Designing an antibody Fv against a DUF2007 domain-containing protein

Our target is a DUF2007 domain-containing protein from Flavobacteriaceae: MTDSNFIKVYTGNFAVVKRIAIELNALDINPIIKDQSESAILGGFGGTLAPDFQEVFVHEDELERATEIINKVTKELKS

We start from this Fv, with heavy chain (HC) and light chain (LC) each numbered sequentially: VH: QVQLQESGPGLVKPSETLSLTCTVSGYSNISYLNINWIRQPFGKGLEWMGYILPTDQTLFNPSLKNRVTISRDTSKNQFSLKLSSVTAADTAVYYCARTSSRDLLKYWGQGTTVTVSS VL: DIQMTQSPSSLSASVGDRVTITCRASQDISNYLNWYQQKPGKAPKLLIYYANKLQSGVPSRFSGSGSGTDYTFTISSLQPEDIATYFCQQVRSYPYTFGGGTKLEIK

Co-folded model of the target and the binder:
Amino acid sequence: MTDSNFIKVYTGNFAVVKRIAIELNALDINPIIKDQSESAILGGFGGTLAPDFQEVFVHEDELERATEIINKVTKELKS
Amino acid sequence: QVQLQESGPGLVKPSETLSLTCTVSGYSNISYLNINWIRQPFGKGLEWMGYILPTDQTLFNPSLKNRVTISRDTSKNQFSLKLSSVTAADTAVYYCARTSSRDLLKYWGQGTTVTVSS
Amino acid sequence: DIQMTQSPSSLSASVGDRVTITCRASQDISNYLNWYQQKPGKAPKLLIYYANKLQSGVPSRFSGSGSGTDYTFTISSLQPEDIATYFCQQVRSYPYTFGGGTKLEIK
Repeated sequence: MTDSNFIKVYTGNFAVVKRIAIELNALDINPIIKDQSESAILGGFGGTLAPDFQEVFVHEDELERATEIINKVTKELKS
Repeated sequence: QVQLQESGPGLVKPSETLSLTCTVSGYSNISYLNINWIRQPFGKGLEWMGYILPTDQTLFNPSLKNRVTISRDTSKNQFSLKLSSVTAADTAVYYCARTSSRDLLKYWGQGTTVTVSS
Repeated sequence: DIQMTQSPSSLSASVGDRVTITCRASQDISNYLNWYQQKPGKAPKLLIYYANKLQSGVPSRFSGSGSGTDYTFTISSLQPEDIATYFCQQVRSYPYTFGGGTKLEIK
């Protein structure tokens, strides 16, 4: 039952997900990353396809801390 | 025990906006819930419409994304669905469902029927 | 989008029969497949996840198998309370799509 308590908290491109995973790992949070790099969801980027679509899951006990980190990372990338 | 209940008008006129509410009980803080909206036209299959994540990120079915809004109101323990510019094709039973883990839709509301008719 | 082709669309069987329902995905979904039961007038209920894992509280007569693109749902001995429509759903790739459903009736 413990493994069934992973909650999806973010979905986005590979670069942002990689940054999120690094920040989470720094706090000993080990997210599960589900790769959605299907050809149908890839777009162009500077003459290449867009980065992969990925989903980030964390254990429910880590949810509050993970959400705070993810919101911080995504806010910084927008500025 | 988490319980979900959909509510809203059962009849909506074409071209108007369908607005539904999913009320959550048995859980004190909905800030960290994933809620999906799924619909089912009568006698037909299920269609995933979209979800909202604990980070407030939303994702919508591409066939519907320009018409769909999903939001959370933590003060009321509610989630909402808005679907703009409806037609008869939007007549369906609408469900909200909570993801228990990963992408498992374990907790469903009982559904609410919306008919789009003049 | 990953298309889910579910067959048969309807099925009649007798109590005690073994019932088999199939879903085929338009591409590899790597066991990211769930099975739901929907009784008339009710919301779907999750029975099986990750192709072959039984949800807590679900009777052991229900099972799932398959891999890649081809998946099977089985009821080993049909009971009267199993009258329902059954759906598969892939959760490998956005958008998450459902099969067309199989309406199961008792002869």

Every structure and every effect on binding here comes from a computer prediction, not from a laboratory measurement.

1. The binder bearing HC Asp103 to Tyr is predicted to fall far below the running best, our starting design. Asp103, in CDR-H3, forms salt bridges with target Lys8 and Lys34, although it also sits near the like-charged target Glu55. Tyrosine gives up the charge and adds a ring, and the variant has no reliable docking position. Those salt bridges probably outweigh the nearby repulsion, so Asp stays.

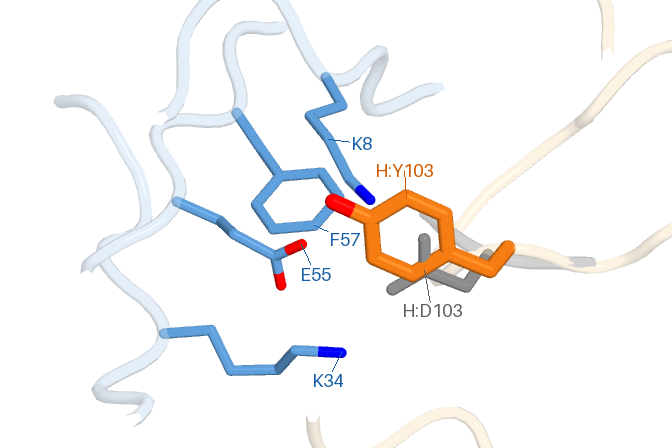
HC Asp103 to Tyr, laid onto the earlier pose near target Lys8, Lys34 and Glu55, with the old side chain gray, the new one orange and target residues blue. Dashes in these pictures mark polar contacts in a single prediction; some don't hold up in repeat predictions, and the text doesn't count them.

2. HC Ser101 to Ile: a worse binder, by prediction. This CDR-H3 serine hydrogen-bonds to the backbone of target Ser4 and Phe6, where a loop runs into a strand. Isoleucine has no hydroxyl to offer, and again the complex cannot be placed with confidence. I infer that this stretch of backbone wants a polar partner, and we keep Ser.

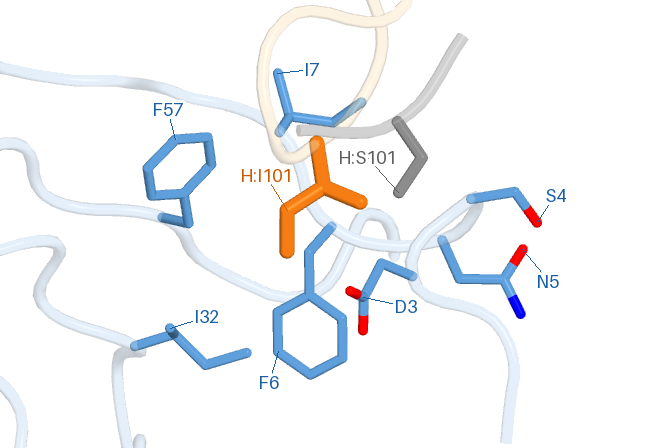
HC Ser101 to Ile beside target Ser4, Asn5 and Phe6.

3. What HC Leu53 to Arg together with LC Tyr96 to Arg does to predicted binding is reduce it sharply. Leu53, in CDR-H2, lies against target Lys8, Val9 and Tyr10, while Tyr96, in CDR-L3, hydrogen-bonds to target Lys8, Gln36 and Glu55. No dependable pose emerges with the arginines. Both would bring positive charge toward Lys8, a plausible problem, but we cannot divide the blame. Neither is kept.

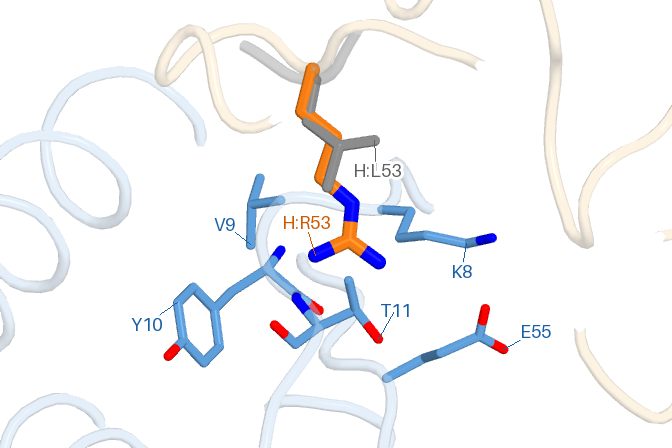
HC Leu53 to Arg, laid onto the earlier pose near target Lys8, Val9 and Tyr10.

4. If I had to sum up the prediction for HC Asp103 to Trp in two words, they'd be much worse. As with tyrosine, the charge that pairs with target Lys8 and Lys34 is gone, and the binding mode becomes uncertain. This site seems to favor a small acid, though two aromatic replacements cannot separate lost charge from added bulk. Asp remains.

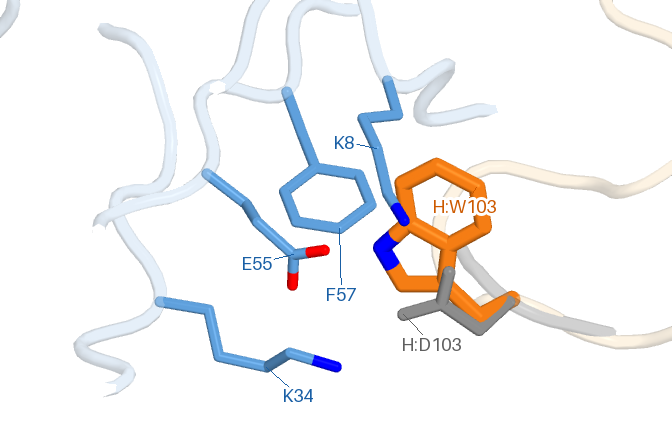
HC Asp103 to Trp, laid onto the earlier pose near target Lys8, Lys34 and Glu55.

5. With HC Leu53 to Phe in place, the modelled binder underperforms the running best. The ring keeps leucine's contacts with target Lys8, Val9 and Tyr10 and reaches target Thr11, which HC Leu59 now touches too. But look at the other chain: LC Tyr94 and Tyr96 both lose their hydrogen bonds to target Gln36. The larger side chain may shift how the Fv sits, so that extra packing comes at a cost elsewhere. We stay with Leu.

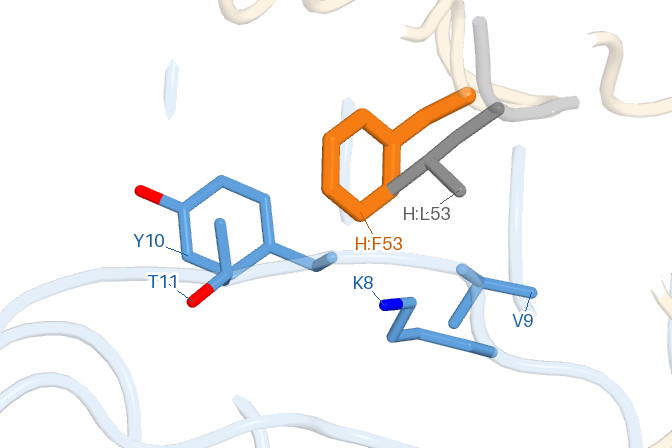
HC Leu53 to Phe against target Lys8, Val9, Tyr10 and Thr11.

6. With HC Arg102 to Tyr, affinity for the target is expected to increase. Arg102, in CDR-H3, makes a backbone-to-backbone hydrogen bond with target Phe6 and rests on target Phe57. Tyrosine preserves both and also packs against target Phe6 and Ile32. These three strand residues form a hydrophobic patch, which a broad aromatic ring probably covers better than a flexible, charged chain. This variant becomes the running best.

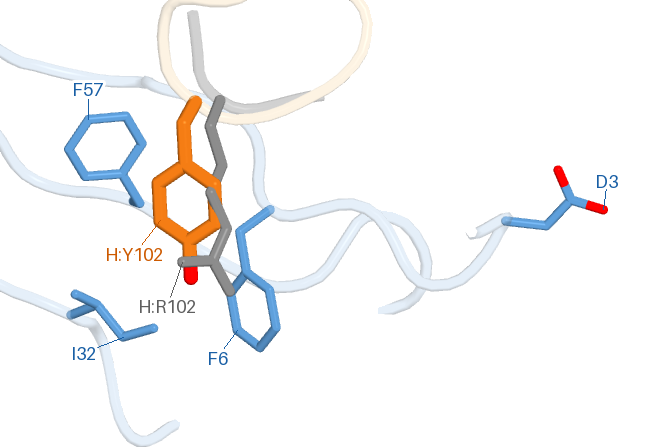
HC Arg102 to Tyr beside target Phe6, Ile32 and Phe57.

7. The binder bearing HC Tyr32 to Arg outperforms the running best by a wide predicted margin. Tyr32, in CDR-H1, leans on target Leu63, Glu64 and Thr67, on a helical surface. Arginine still lies against Leu63, but adds a salt bridge to Glu64 and a hydrogen bond to the backbone of target Glu60. Its long stem and charged tip seem well matched to a leucine flanked by acids. The Thr67 contact goes, as does one between HC Pro54 and target Val9, apparently at an affordable price. We carry Arg32 forward.

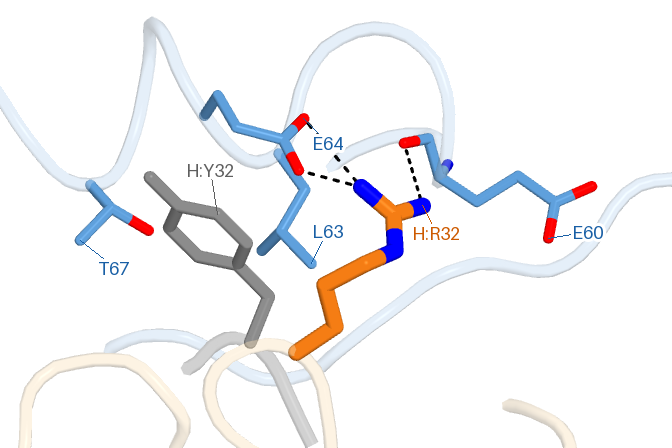
HC Tyr32 to Arg beside target Glu60, Leu63, Glu64 and Thr67.

8. LC Arg92 to Tyr plus LC Tyr96 to Trp: a weaker binder in the prediction. Both sit in CDR-L3. Arg92 hydrogen-bonds through its own backbone to target Lys34 and also bonds to the backbone of target Asp35; tyrosine instead rests on target Leu49. Tyr96 hydrogen-bonds to target Lys8 and Glu55, whereas tryptophan only grazes Lys8. LC Tyr94 takes over the bonds to Lys8 and Glu55, seemingly without making up the loss. Either mutation could be responsible, and we drop both.

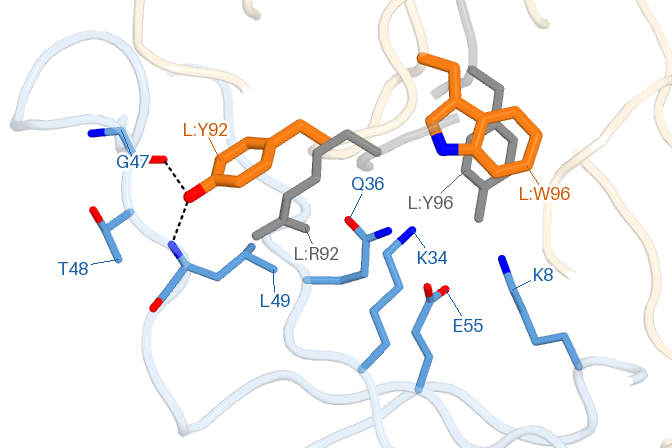
LC Arg92 to Tyr and LC Tyr96 to Trp near target Lys8, Lys34, Leu49 and Glu55.

9. What LC Tyr94 to His does to computed binding is essentially nothing. In the running best, this CDR-L3 tyrosine sits against target Phe53, in a loop. Histidine leaves Phe53, hydrogen-bonds to target Gln36 through both backbone and side chain, and packs against Gln36 and target Glu55. It looks like an even trade of aromatic contact for polar contact, and Tyr stays.

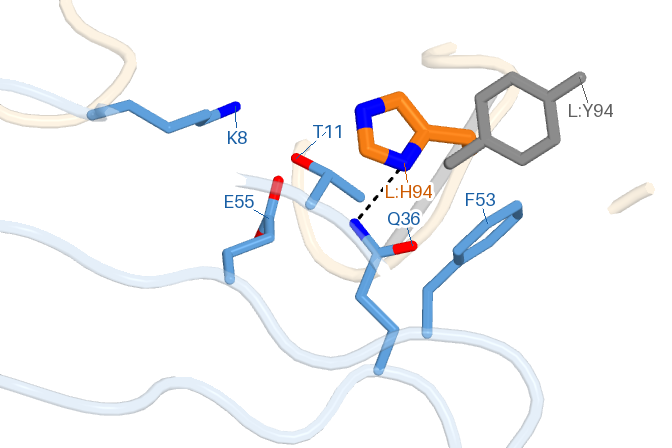
LC Tyr94 to His near target Gln36, Phe53 and Glu55.

10. My summary of HC Tyr102 to Ile, as predicted, would be far worse. Tyrosine covers target Phe6, Ile32 and Phe57 and holds the backbone bond to Phe6; isoleucine makes no lasting contact at all. HC Ser101 also loses its bond to Phe6, and HC Arg32 its salt bridge to target Glu64, while HC Asp103 comes to rest on Phe57. So being hydrophobic is not enough. A short, branched side chain probably cannot reach across this patch, and we keep Tyr.

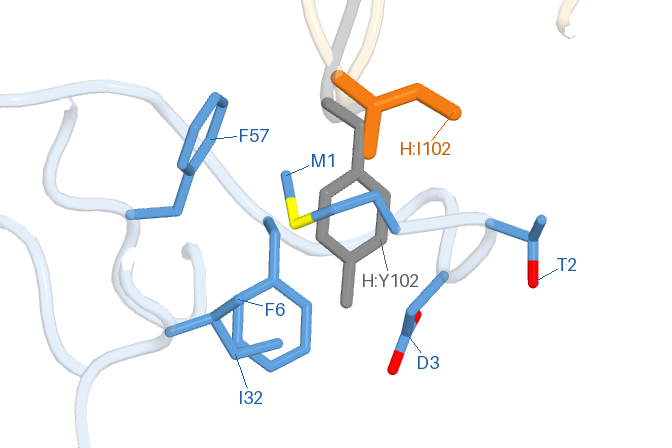
HC Tyr102 to Ile near target Phe6, Ile32 and Phe57.

11. With HC Arg32 to Leu in place, the binder is predicted to trail the running best. Leucine packs against target Leu63 and Glu64, much as the original tyrosine did, but cannot form the salt bridge to Glu64 or the hydrogen bond to the target Glu60 backbone. Two uncharged residues now fall short of arginine, which suggests that its polar tip supplies the advantage. Arg is retained.

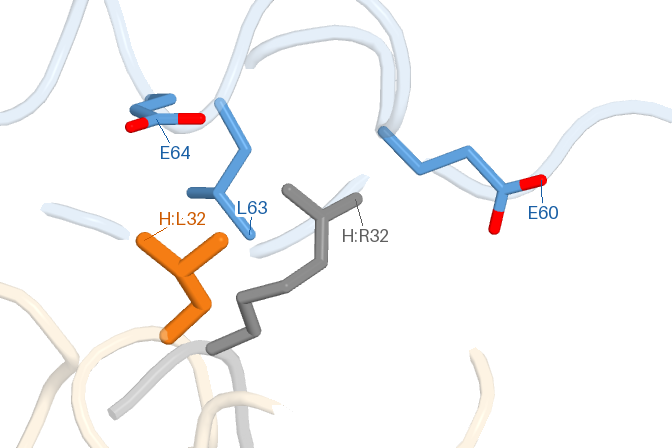
HC Arg32 to Leu beside target Glu60, Leu63 and Glu64.

12. Given HC Tyr102 to Thr, we expect affinity to drop steeply. Threonine merely brushes target Phe6 and Phe57, and the Ile32 contact and backbone bond to Phe6 disappear. Next door, HC Ser101 loses its hold on target Asn5 and Phe6. Isoleucine and threonine differ in polarity, but both are short and branch near the backbone, so reach and shape are the likely issue. Tyr102, which seems to steady its neighbor as well, stays.

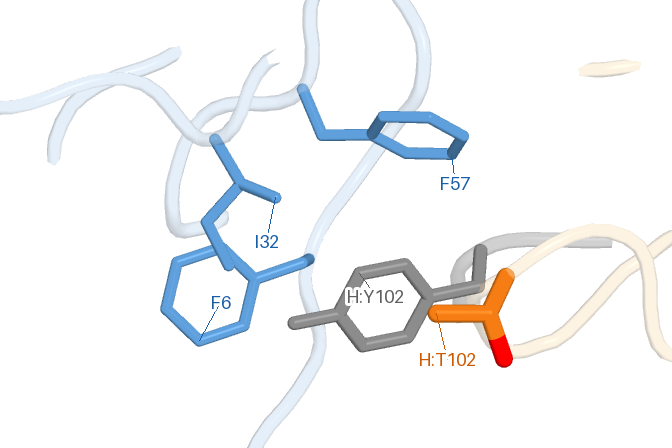
HC Tyr102 to Thr near target Phe6, Ile32 and Phe57.

13. The binder bearing HC Gln57 to Tyr comes out far behind the running best in the prediction. Gln57, in CDR-H2, packs against target Tyr10 and Thr11 and hydrogen-bonds to the Thr11 backbone. Tyrosine makes those same contacts, so they do not explain the drop. We keep Gln.

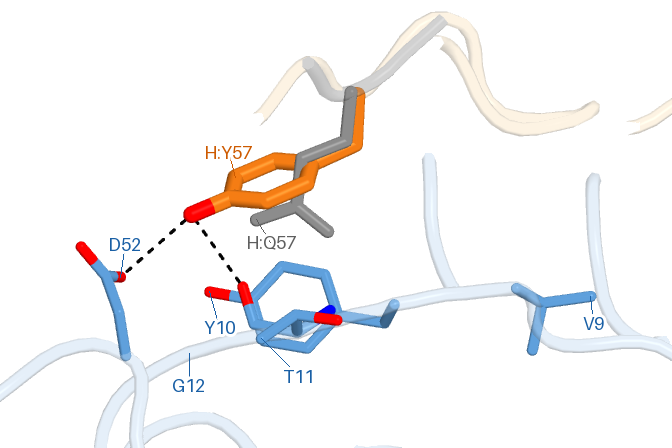
HC Gln57 to Tyr beside target Tyr10 and Thr11.

14. HC Pro54 to Val with LC Tyr49 to Gly: a better predicted binder. Pro54, in CDR-H2, touches target Ile7 and Leu63; valine touches target Val9 and Leu63, a hydrophobic spot between strand and helix. LC position 49 is in the framework and has no stable target contact as either residue. Elsewhere, HC Asn34 regains a hydrogen bond to the target Lys8 backbone, and LC Tyr94 bonds to Lys8 and packs against target Gln36. The Fv may be settling more snugly, but we cannot credit either mutation alone. Both enter the running best.

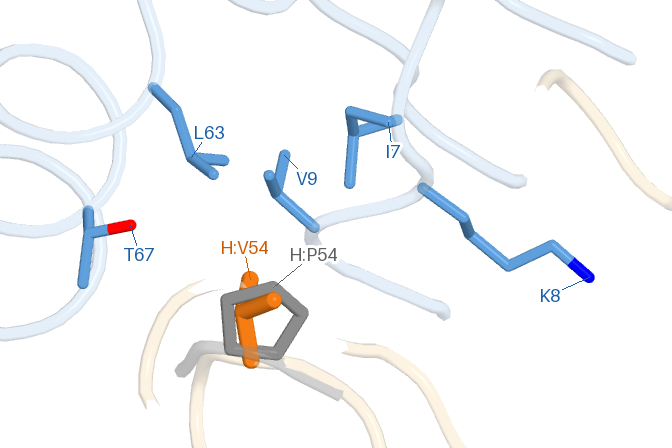
HC Pro54 to Val near target Ile7, Val9 and Leu63.

15. What HC Ser101 to Thr does to modelled binding is next to nothing. Both residues pack against target Asn5 and hydrogen-bond to the target Phe6 backbone. Threonine branches as isoleucine does but keeps a hydroxyl, which supports the idea that a small hydrogen-bonding side chain is what matters here. With no gain, Ser stays.

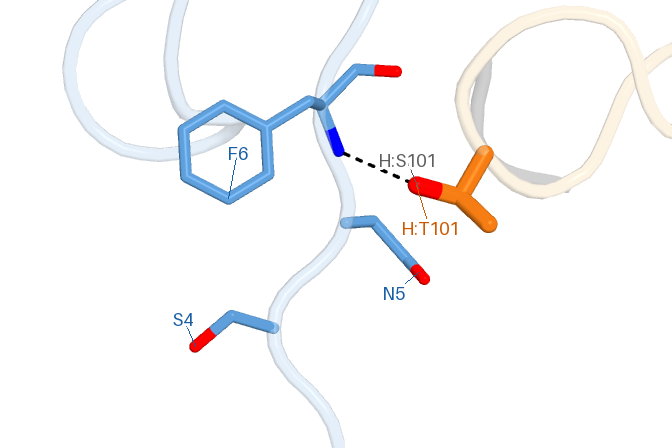
HC Ser101 to Thr beside target Asn5 and Phe6.

The best design overall is variant 14, carrying HC Tyr32 to Arg, HC Pro54 to Val, HC Arg102 to Tyr and LC Tyr49 to Gly. Its interface is confidently modelled, and it is predicted to bind far better than the start.

Here is its sequence: VH: QVQLQESGPGLVKPSETLSLTCTVSGYSNISRLNINWIRQPFGKGLEWMGYILVTDQTLFNPSLKNRVTISRDTSKNQFSLKLSSVTAADTAVYYCARTSSYDLLKYWGQGTTVTVSS VL: DIQMTQSPSSLSASVGDRVTITCRASQDISNYLNWYQQKPGKAPKLLIGYANKLQSGVPSRFSGSGSGTDYTFTISSLQPEDIATYFCQQVRSYPYTFGGGTKLEIK

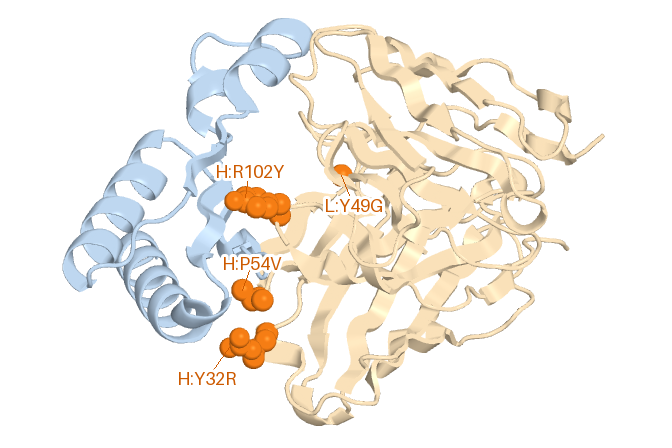
The whole final complex, with the target pale blue, the binder pale orange and the side chains that differ from the start as orange spheres.

So what does this target want? The predictions favor an aromatic ring at HC 102 over target Phe6, Ile32 and Phe57, a small acid at HC 103 for target Lys8 and Lys34, and arginine at HC 32 for target Glu60, Leu63 and Glu64. Along the target strand from Phe6 to Thr11, they favor Ser or Thr at HC 101, Leu at HC 53 and Gln at HC 57, with Val at HC 54 supported only alongside Gly at LC 49. In CDR-L3, Arg92 and Tyr96 supply hydrogen bonds that appear worth keeping, while position 94 accepts Tyr or His.

They argue against short, branched residues at HC 102, aromatics at HC 53, 57 or 103, and giving up the charge at HC 32 or the hydroxyl at HC 101. More tentatively, they also discourage extra positive charge near target Lys8.